# Shaping a nanobody for an acidic and hydrophobic surface

How can one binder cover both acidic side chains and an exposed hydrophobic patch? Carboxylates need polar partners to replace the water they lose, while nonpolar groups need a close fit. Our site, on a peptidase A2 domain-containing protein from Bacillota, poses both problems. All structures and binding outcomes here are computed predictions, not laboratory measurements.

Target: MKIRLENGLPIVSLRIEYRDKKIELDNVLIDTGSSNTIIDADLAGDVGIEIDPIKGKAKRMYGVGGESELCYEQPVSRLKIDSKILEEFRLQLGITRETYGFDAILGSDYFISQKSIIDYKTYSIK

Starting nanobody: EVQLVESGGGLVQAGGSLRLSCVASGITLGNKRMAWYRQPPGNERDWVATIRGDKTRYADSVKGRFTVSRDNAKNTLYLQMNSLEPEDTATYYCWDISHFIWGQGTLVTVSS

Structure prediction before any mutation:
Amino acid sequence: MKIRLENGLPIVSLRIEYRDKKIELDNVLIDTGSSNTIIDADLAGDVGIEIDPIKGKAKRMYGVGGESELCYEQPVSRLKIDSKILEEFRLQLGITRETYGFDAILGSDYFISQKSIIDYKTYSIK
Amino acid sequence: EVQLVESGGGLVQAGGSLRLSCVASGITLGNKRMAWYRQPPGNERDWVATIRGDKTRYADSVKGRFTVSRDNAKNTLYLQMNSLEPEDTATYYCWDISHFIWGQGTLVTVSS
């Protein structure tokens, strides 16, 4: 992934694939200060990730700027982010575009699980 | 204060049709994502259909039989249910992810 700085924030573009569908997300915040990854629920729905009221639960998230929002957290199997397949991932779904203007926020859970390197010298994630 | 109120449930024979309504107050539906879920007796709540803008999606079990729509002038979400089967017997709920709000539900009973 290539990092862009937008108002001092690290932003990436990435592709989400789930089952037979894929979409491109152009406004994704890299946030190692967040323990959890959240995708805008409308965009997640476009690839067929629906809220699962049985396996998931509502959670309150505190985001950029200190405001909170409600999100839904659920397990998602075989979620693909660019070239990385997440076999089982607890994904948060919320209203990040309406609240913060981001399509998604990649949190520490993603980077730890994928053993990623966030490289500000080359502006890339490996 | 955001409220969702479902109506239109009732007893119907197999092969019949019903149209469910979900009237929203305290929010404007507009193009927001709305969904229908159902809870069969003694079972867990399952996804039925989603609408966002002009896009609709359906669970495989209802595809071709159910149609979700909305009327923004009435701030109302609809679920048209055709070719009903006994397995469609459930309490039907509408849902707004933006406010994590469920309605109280409307019971649909399909007799054989």

Numbering is sequential along each chain. Replacements are always in the binder, whose three variable loops are called CDR1 to CDR3. Each variant is built on and compared with the working design, the best so far.

## 1. p.Phe100Asn

Phe100 in CDR3 rests against target Ala58, Leu70, Cys71 and Tyr72. With asparagine, the model finds binding far more likely, and this becomes the working design.

Asn100 only grazes that patch, but binder Trp95 gains contact with target Pro53, and binder Ile97 gains packing and a backbone hydrogen bond with target Tyr72. Removing the ring probably lets its neighbours settle closer.

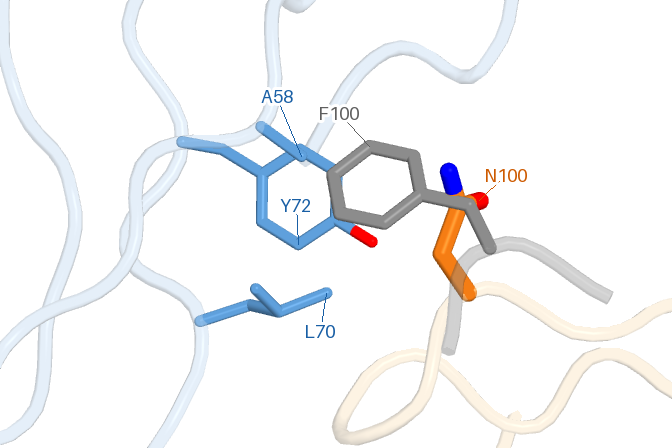
p.Phe100Asn near target Ala58, Leu70 and Tyr72 (blue), with the old side chain (gray) overlaid on the new (orange). Each close-up shows one of several predicted models, with close polar atoms joined by dashes; the discussion ignores those that don't recur across predictions.

## 2. p.Gly53Arg

Gly53 in CDR2 has no lasting target contact. The variant is more likely to bind, by the model, and is kept. Arg53 forms a salt bridge with target Glu98, a plausible source of the gain.

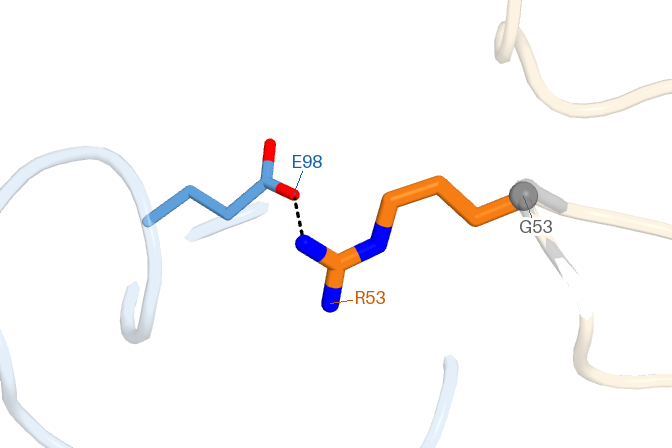
p.Gly53Arg beside target Glu98.

## 3. p.Arg33Tyr

Arg33 in CDR1 touches target Ala41 and forms a salt bridge with target Asp42. Tyrosine lowers the predicted likelihood of binding, so arginine stays.

Tyr33 contacts target Ala41 and Ile95 and hydrogen-bonds to target Asp42. In this background, those contacts apparently do not repay the lost charge pair.

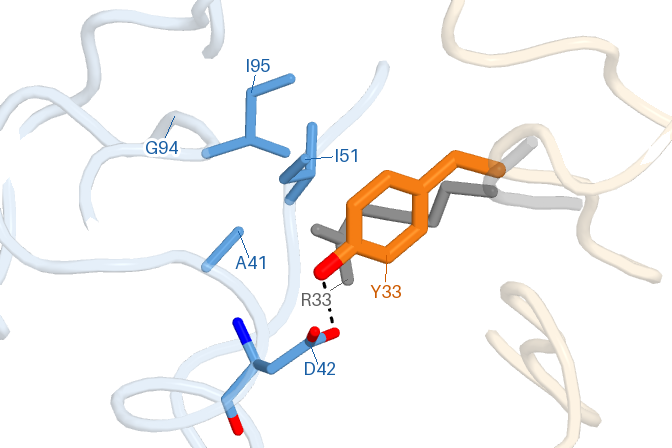
p.Arg33Tyr with target Ala41, Asp42 and Ile95.

## 4. p.Arg33Val/p.Lys55Tyr

Binder Arg33 pairs with target Asp42, while CDR2's Lys55 hydrogen-bonds to that residue's backbone and pairs with target Asp46. By the model, binding becomes far less likely, and both replacements are dropped.

The binder cannot be placed reliably. Losing both salt bridges may be responsible, but the effects cannot be separated.

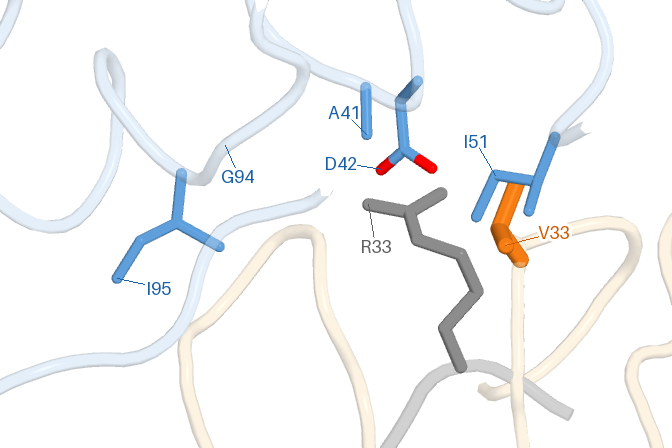
p.Arg33Val near target Ala41 and Asp42.

## 5. p.Ile97Val/p.Ser98Arg

In CDR3, Ile97 lies against target Ile51 and Tyr72, and Ser98 brushes target Leu70. The model rates this pair far less likely to bind, and it is discarded. The predicted arrangement is too uncertain for contacts to explain why.

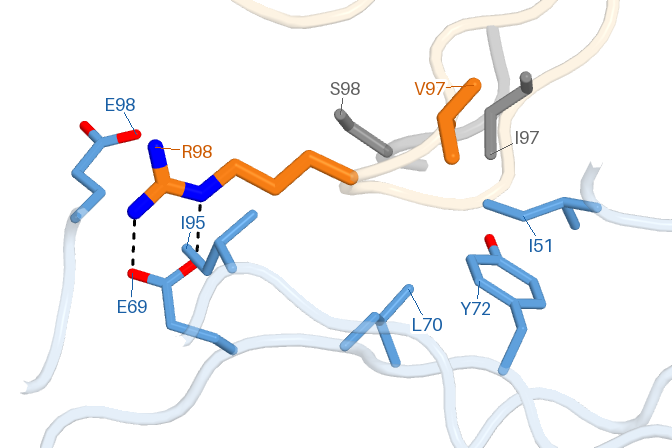
p.Ile97Val/p.Ser98Arg with target Ile51, Leu70 and Tyr72.

## 6. p.Arg52His/p.Ile97Phe

Arg52 in CDR2 forms salt bridges with target Asp42 and Glu98, while binder Ile97 meets target Ile51 and Tyr72. Binding is more likely, by the model, and both replacements carry forward.

His52 hydrogen-bonds to the same acids. Phe97 keeps isoleucine's contacts and adds target Gly94 and Ile95. In the framework, Glu44 pairs with target Lys55, and Arg45 and Trp102 reach target Ile54. Fuller hydrophobic coverage may help, though neither replacement is tested alone.

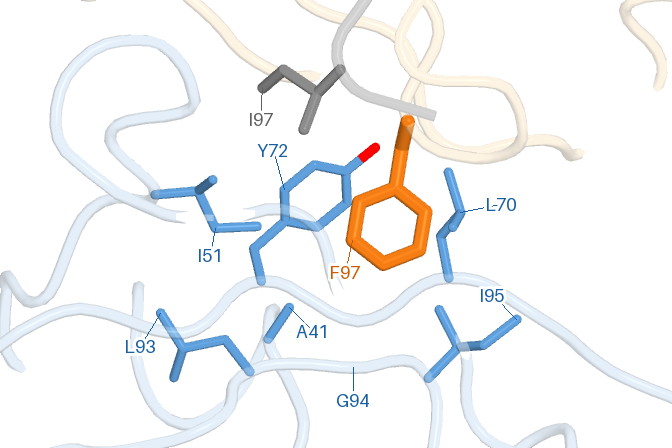
p.Ile97Phe among target Ile51, Tyr72, Gly94 and Ile95.

## 7. p.Arg57Ser/p.Phe97Leu

Arg57 in CDR2 pairs with target Glu50 and hydrogen-bonds to the backbone of target Gly45. Binder Phe97 covers the patch around target Ile51 and Tyr72. This variant is far less likely to bind, by the model, and is set aside.

No dependable complex emerges, perhaps because polar and nonpolar anchors shrink together.

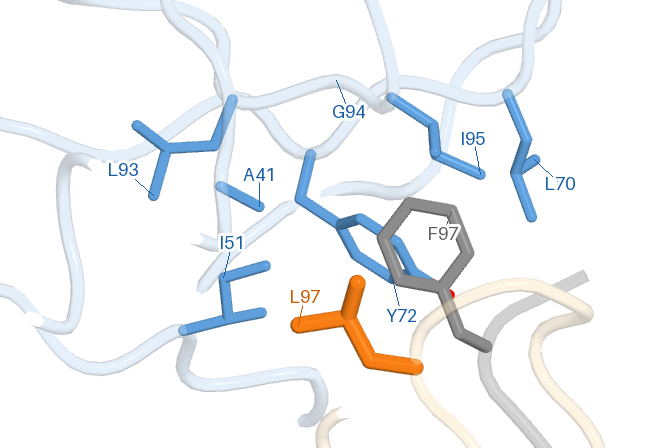
p.Phe97Leu near target Ile51, Tyr72 and Ile95.

## 8. p.Lys55Pro/p.Arg57Asn

Binder Lys55 and Arg57 pair with target Asp46 and Glu50, respectively. The model judges binding less likely, so both remain.

Pro55 and Asn57 only skim the acidic surface. The missing salt bridges are a likely cause, with each one's share unknown.

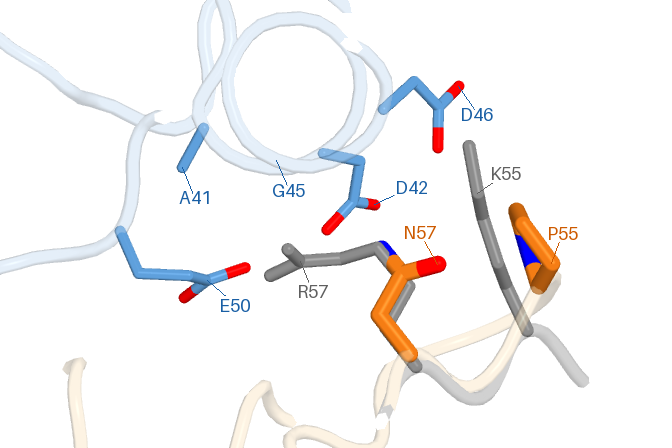
p.Lys55Pro/p.Arg57Asn facing target Asp42, Gly45, Asp46 and Glu50.

## 9. p.Arg53Tyr

Binder Arg53 forms a salt bridge with target Glu98. With tyrosine, binding is about as likely, by the model, and the working design stands.

Tyr53 leans against the same glutamate and hydrogen-bonds to it, suggesting that a neutral polar partner can serve here.

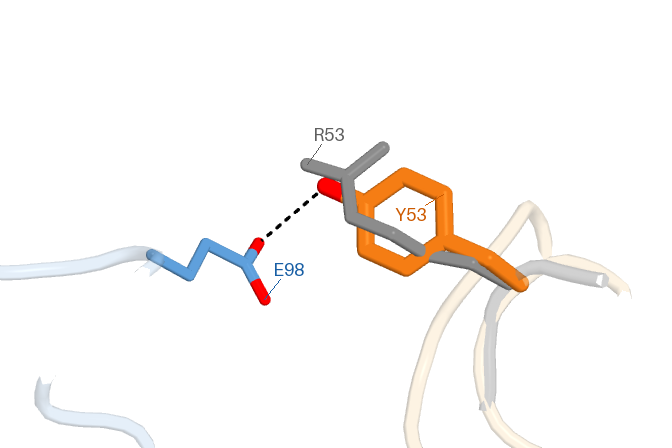
p.Arg53Tyr beside target Glu98.

## 10. p.Arg57Tyr/p.Asp96Tyr

Binder Arg57 engages target Gly45 and Glu50, while CDR3's Asp96 lightly contacts target Tyr72. The modelled likelihood of binding falls sharply, and neither replacement is kept.

Tyr57 hydrogen-bonds to target Asp46 and the Asp42 backbone, and Tyr96 remains peripheral. The lost bridge to target Glu50 is a suspect, but a cost from Tyr96 cannot be excluded.

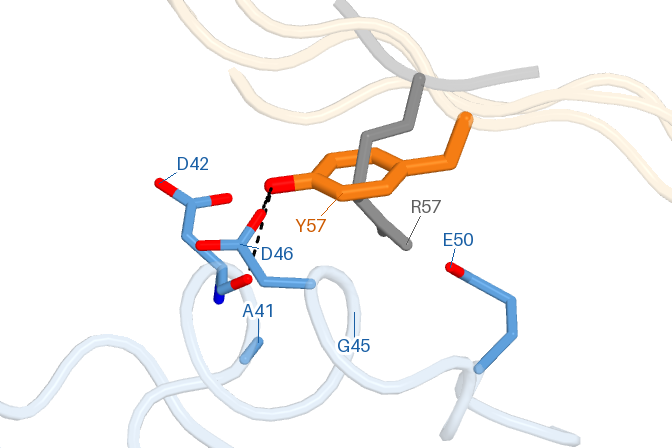
p.Arg57Tyr with target Asp42, Gly45, Asp46 and Glu50.

## 11. p.Phe97Leu

Binder Phe97 spans target Ile51, Tyr72, Gly94 and Ile95. Leucine alone makes binding less likely, by the model, so phenylalanine stays.

Leu97 retains target Ile51 and Tyr72 but misses Gly94 and Ile95. The larger ring seems to fill this patch better.

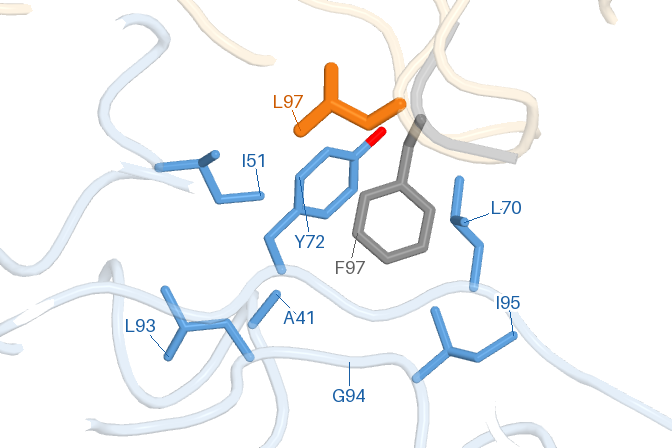
p.Phe97Leu among target Ile51, Tyr72, Gly94 and Ile95.

## 12. p.Asn100Phe

Binder Asn100 now sits against target Tyr72 and makes a backbone hydrogen bond to it. The reversion is far less likely to bind, by the model, and is rejected.

Phe100 recovers its original contacts, but that hydrogen bond disappears and binder Trp95 leaves target Pro53. Extra contact at one position apparently spoils the fit elsewhere.

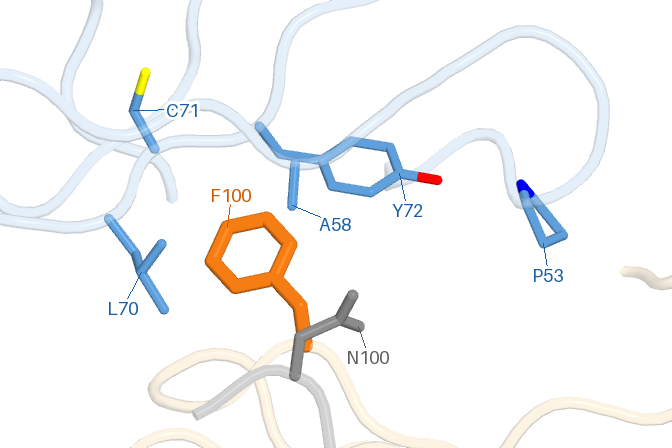
p.Asn100Phe near target Pro53, Ala58, Leu70 and Tyr72.

## 13. p.Arg33Tyr/p.Arg53Asn

Binder Arg33 touches target Ala41 and pairs with target Asp42, while binder Arg53 pairs with target Glu98. The model finds this variant more likely to bind, making it the working design.

Tyr33 lies against target Ala41 and Ile51, and Asn53 hydrogen-bonds to target Glu98. Binder His52 and Phe97 add target Ile95 and Leu70, respectively. Binder Arg57 picks up target Asp42, which may explain why tyrosine is accommodated here, unlike in variant 3. Neither replacement can take sole credit.

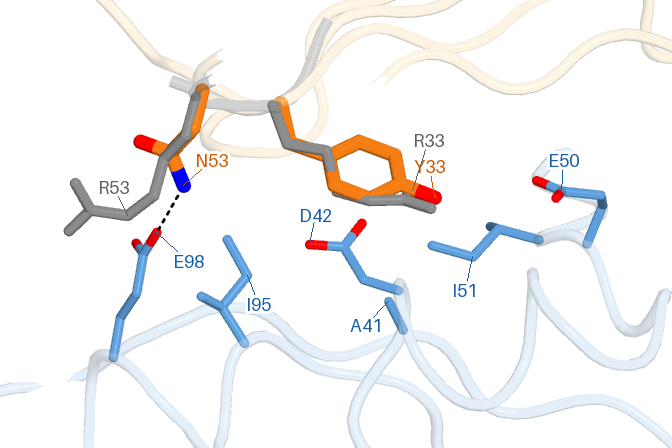
p.Arg33Tyr/p.Arg53Asn with target Ala41, Asp42, Ile51 and Glu98.

## 14. p.Tyr33Phe/p.His52Arg

Binder Tyr33 contacts target Ala41 and Ile51, and binder His52 hydrogen-bonds to target Asp42 and Glu98. Binding becomes less likely, by the model, and the pair is dropped.

Arg52 forms salt bridges with target Asp40, Asp42 and Glu98, yet Phe33 loses target Ile51, and binder Glu44, Arg45 and Trp95 lose contacts too. The added charge pairs seem not to offset poorer seating.

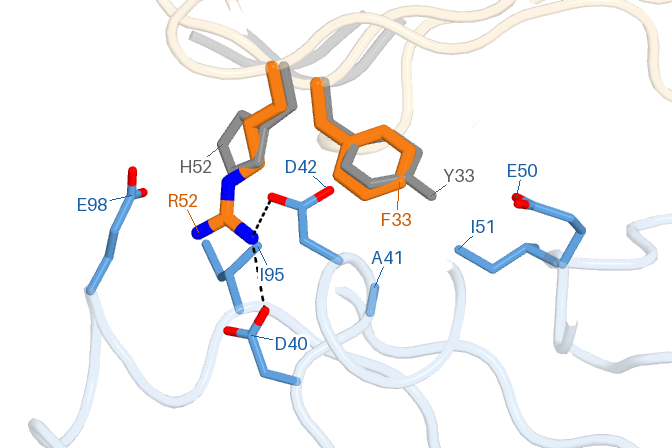
p.Tyr33Phe/p.His52Arg with target Asp40, Asp42, Ile51 and Glu98.

## 15. p.Leu29Ile/p.Ser98Gln

Leu29 in CDR1 makes no persistent target contact, and binder Ser98 grazes target Leu70. The predicted likelihood of binding is essentially unchanged, and neither replacement is adopted. Both new side chains stay just as peripheral, which probably explains the tolerance.

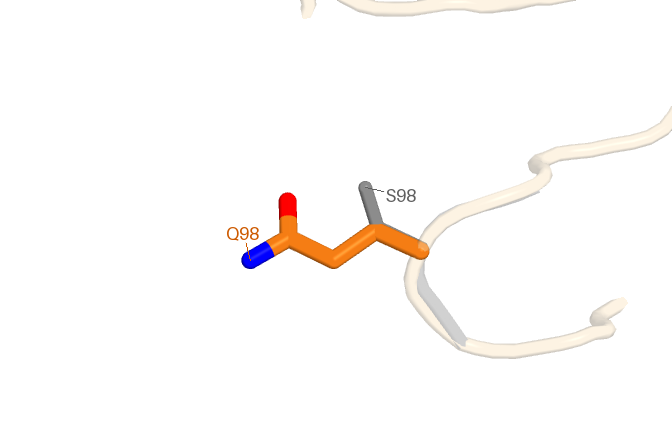
p.Ser98Gln, with no target residue close enough to draw.

## 16. p.Tyr33Gly

Binder Tyr33 covers target Ala41 and Ile51. Without its side chain, the nanobody is less likely to bind, by the model, so tyrosine stays.

Gly33 has no stable contact, and binder His52 and Phe97 lose target Ile95 and Leu70, respectively. The ring may therefore also support its neighbours.

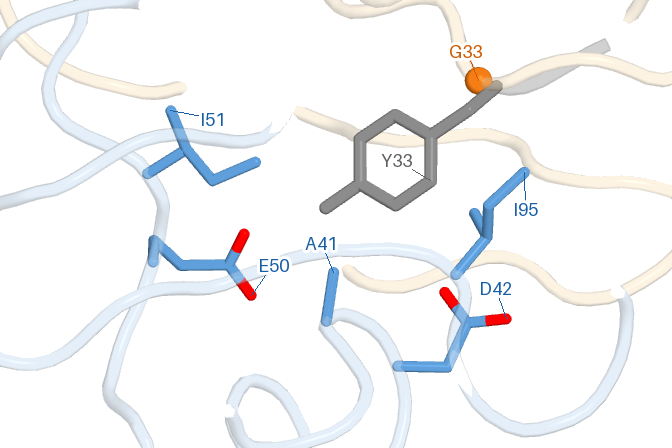
p.Tyr33Gly near target Ala41, Ile51 and Ile95.

## 17. p.Asn100Phe

Binder Asn100 still contacts target Tyr72, now in a design carrying Tyr33 and Asn53. The model makes the reversion less likely to bind, and asparagine is retained.

Phe100 regains its old patch, but binder positions 97 and 100 both lose their backbone hydrogen bonds to target Tyr72. Bulk here again appears to disturb the loop.

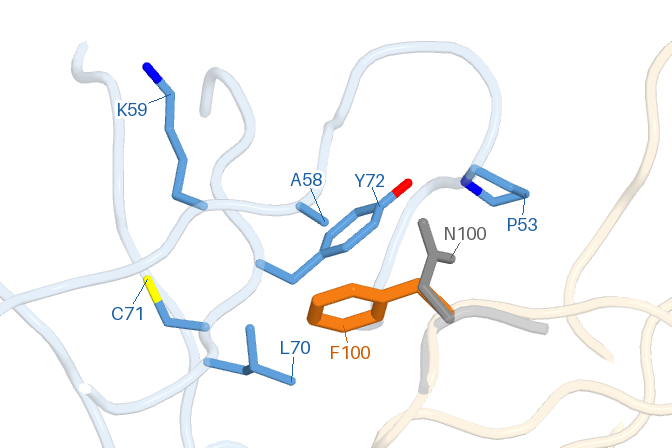
p.Asn100Phe with target Ala58, Leu70, Cys71 and Tyr72.

## What this target wants

The best design is variant 13, carrying p.Arg33Tyr/p.Arg52His/p.Gly53Asn/p.Ile97Phe/p.Phe100Asn relative to the start. By the model, it is far more likely to bind than the starting nanobody, and its interface is confidently predicted.

Final nanobody: EVQLVESGGGLVQAGGSLRLSCVASGITLGNKYMAWYRQPPGNERDWVATIHNDKTRYADSVKGRFTVSRDNAKNTLYLQMNSLEPEDTATYYCWDFSHNIWGQGTLVTVSS

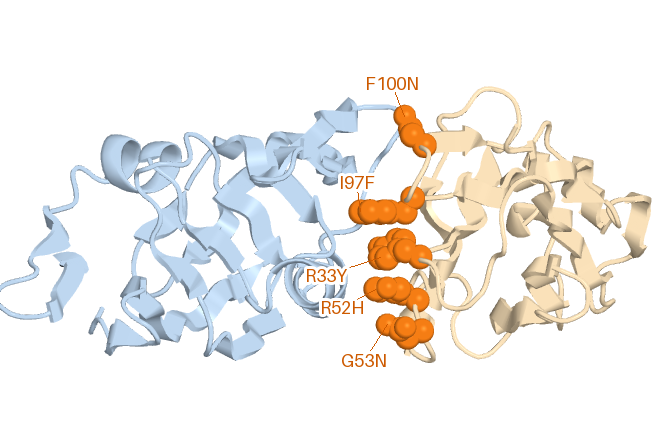
The final complex, with the target pale blue, the binder pale orange and side chains that differ from the start as orange spheres.

On the hydrophobic patch, the predictions favor binder Phe97 over leucine, with Trp95 beside it against target Ile51 and Tyr72. They prefer asparagine to bulky phenylalanine at binder position 100, apparently preserving backbone hydrogen bonds to target Tyr72. Framework Tyr37, Arg45 and Trp102 line the target loop from Ile51 to Ile54, though they are never varied.

On the acidic surface, they favor keeping binder Lys55 and Arg57 opposite target Asp42, Asp46 and Glu50. Every variant replacing either fares worse, although each contains a second replacement. Neutral hydrogen-bonding side chains suffice at binder positions 52 and 53, and tyrosine suits position 33 in the company of His52, Asn53 and Phe97.

The predictions argue against shrinking binder residues 33 or 97, restoring the ring at 100, or adding salt bridges at the expense of the surrounding fit.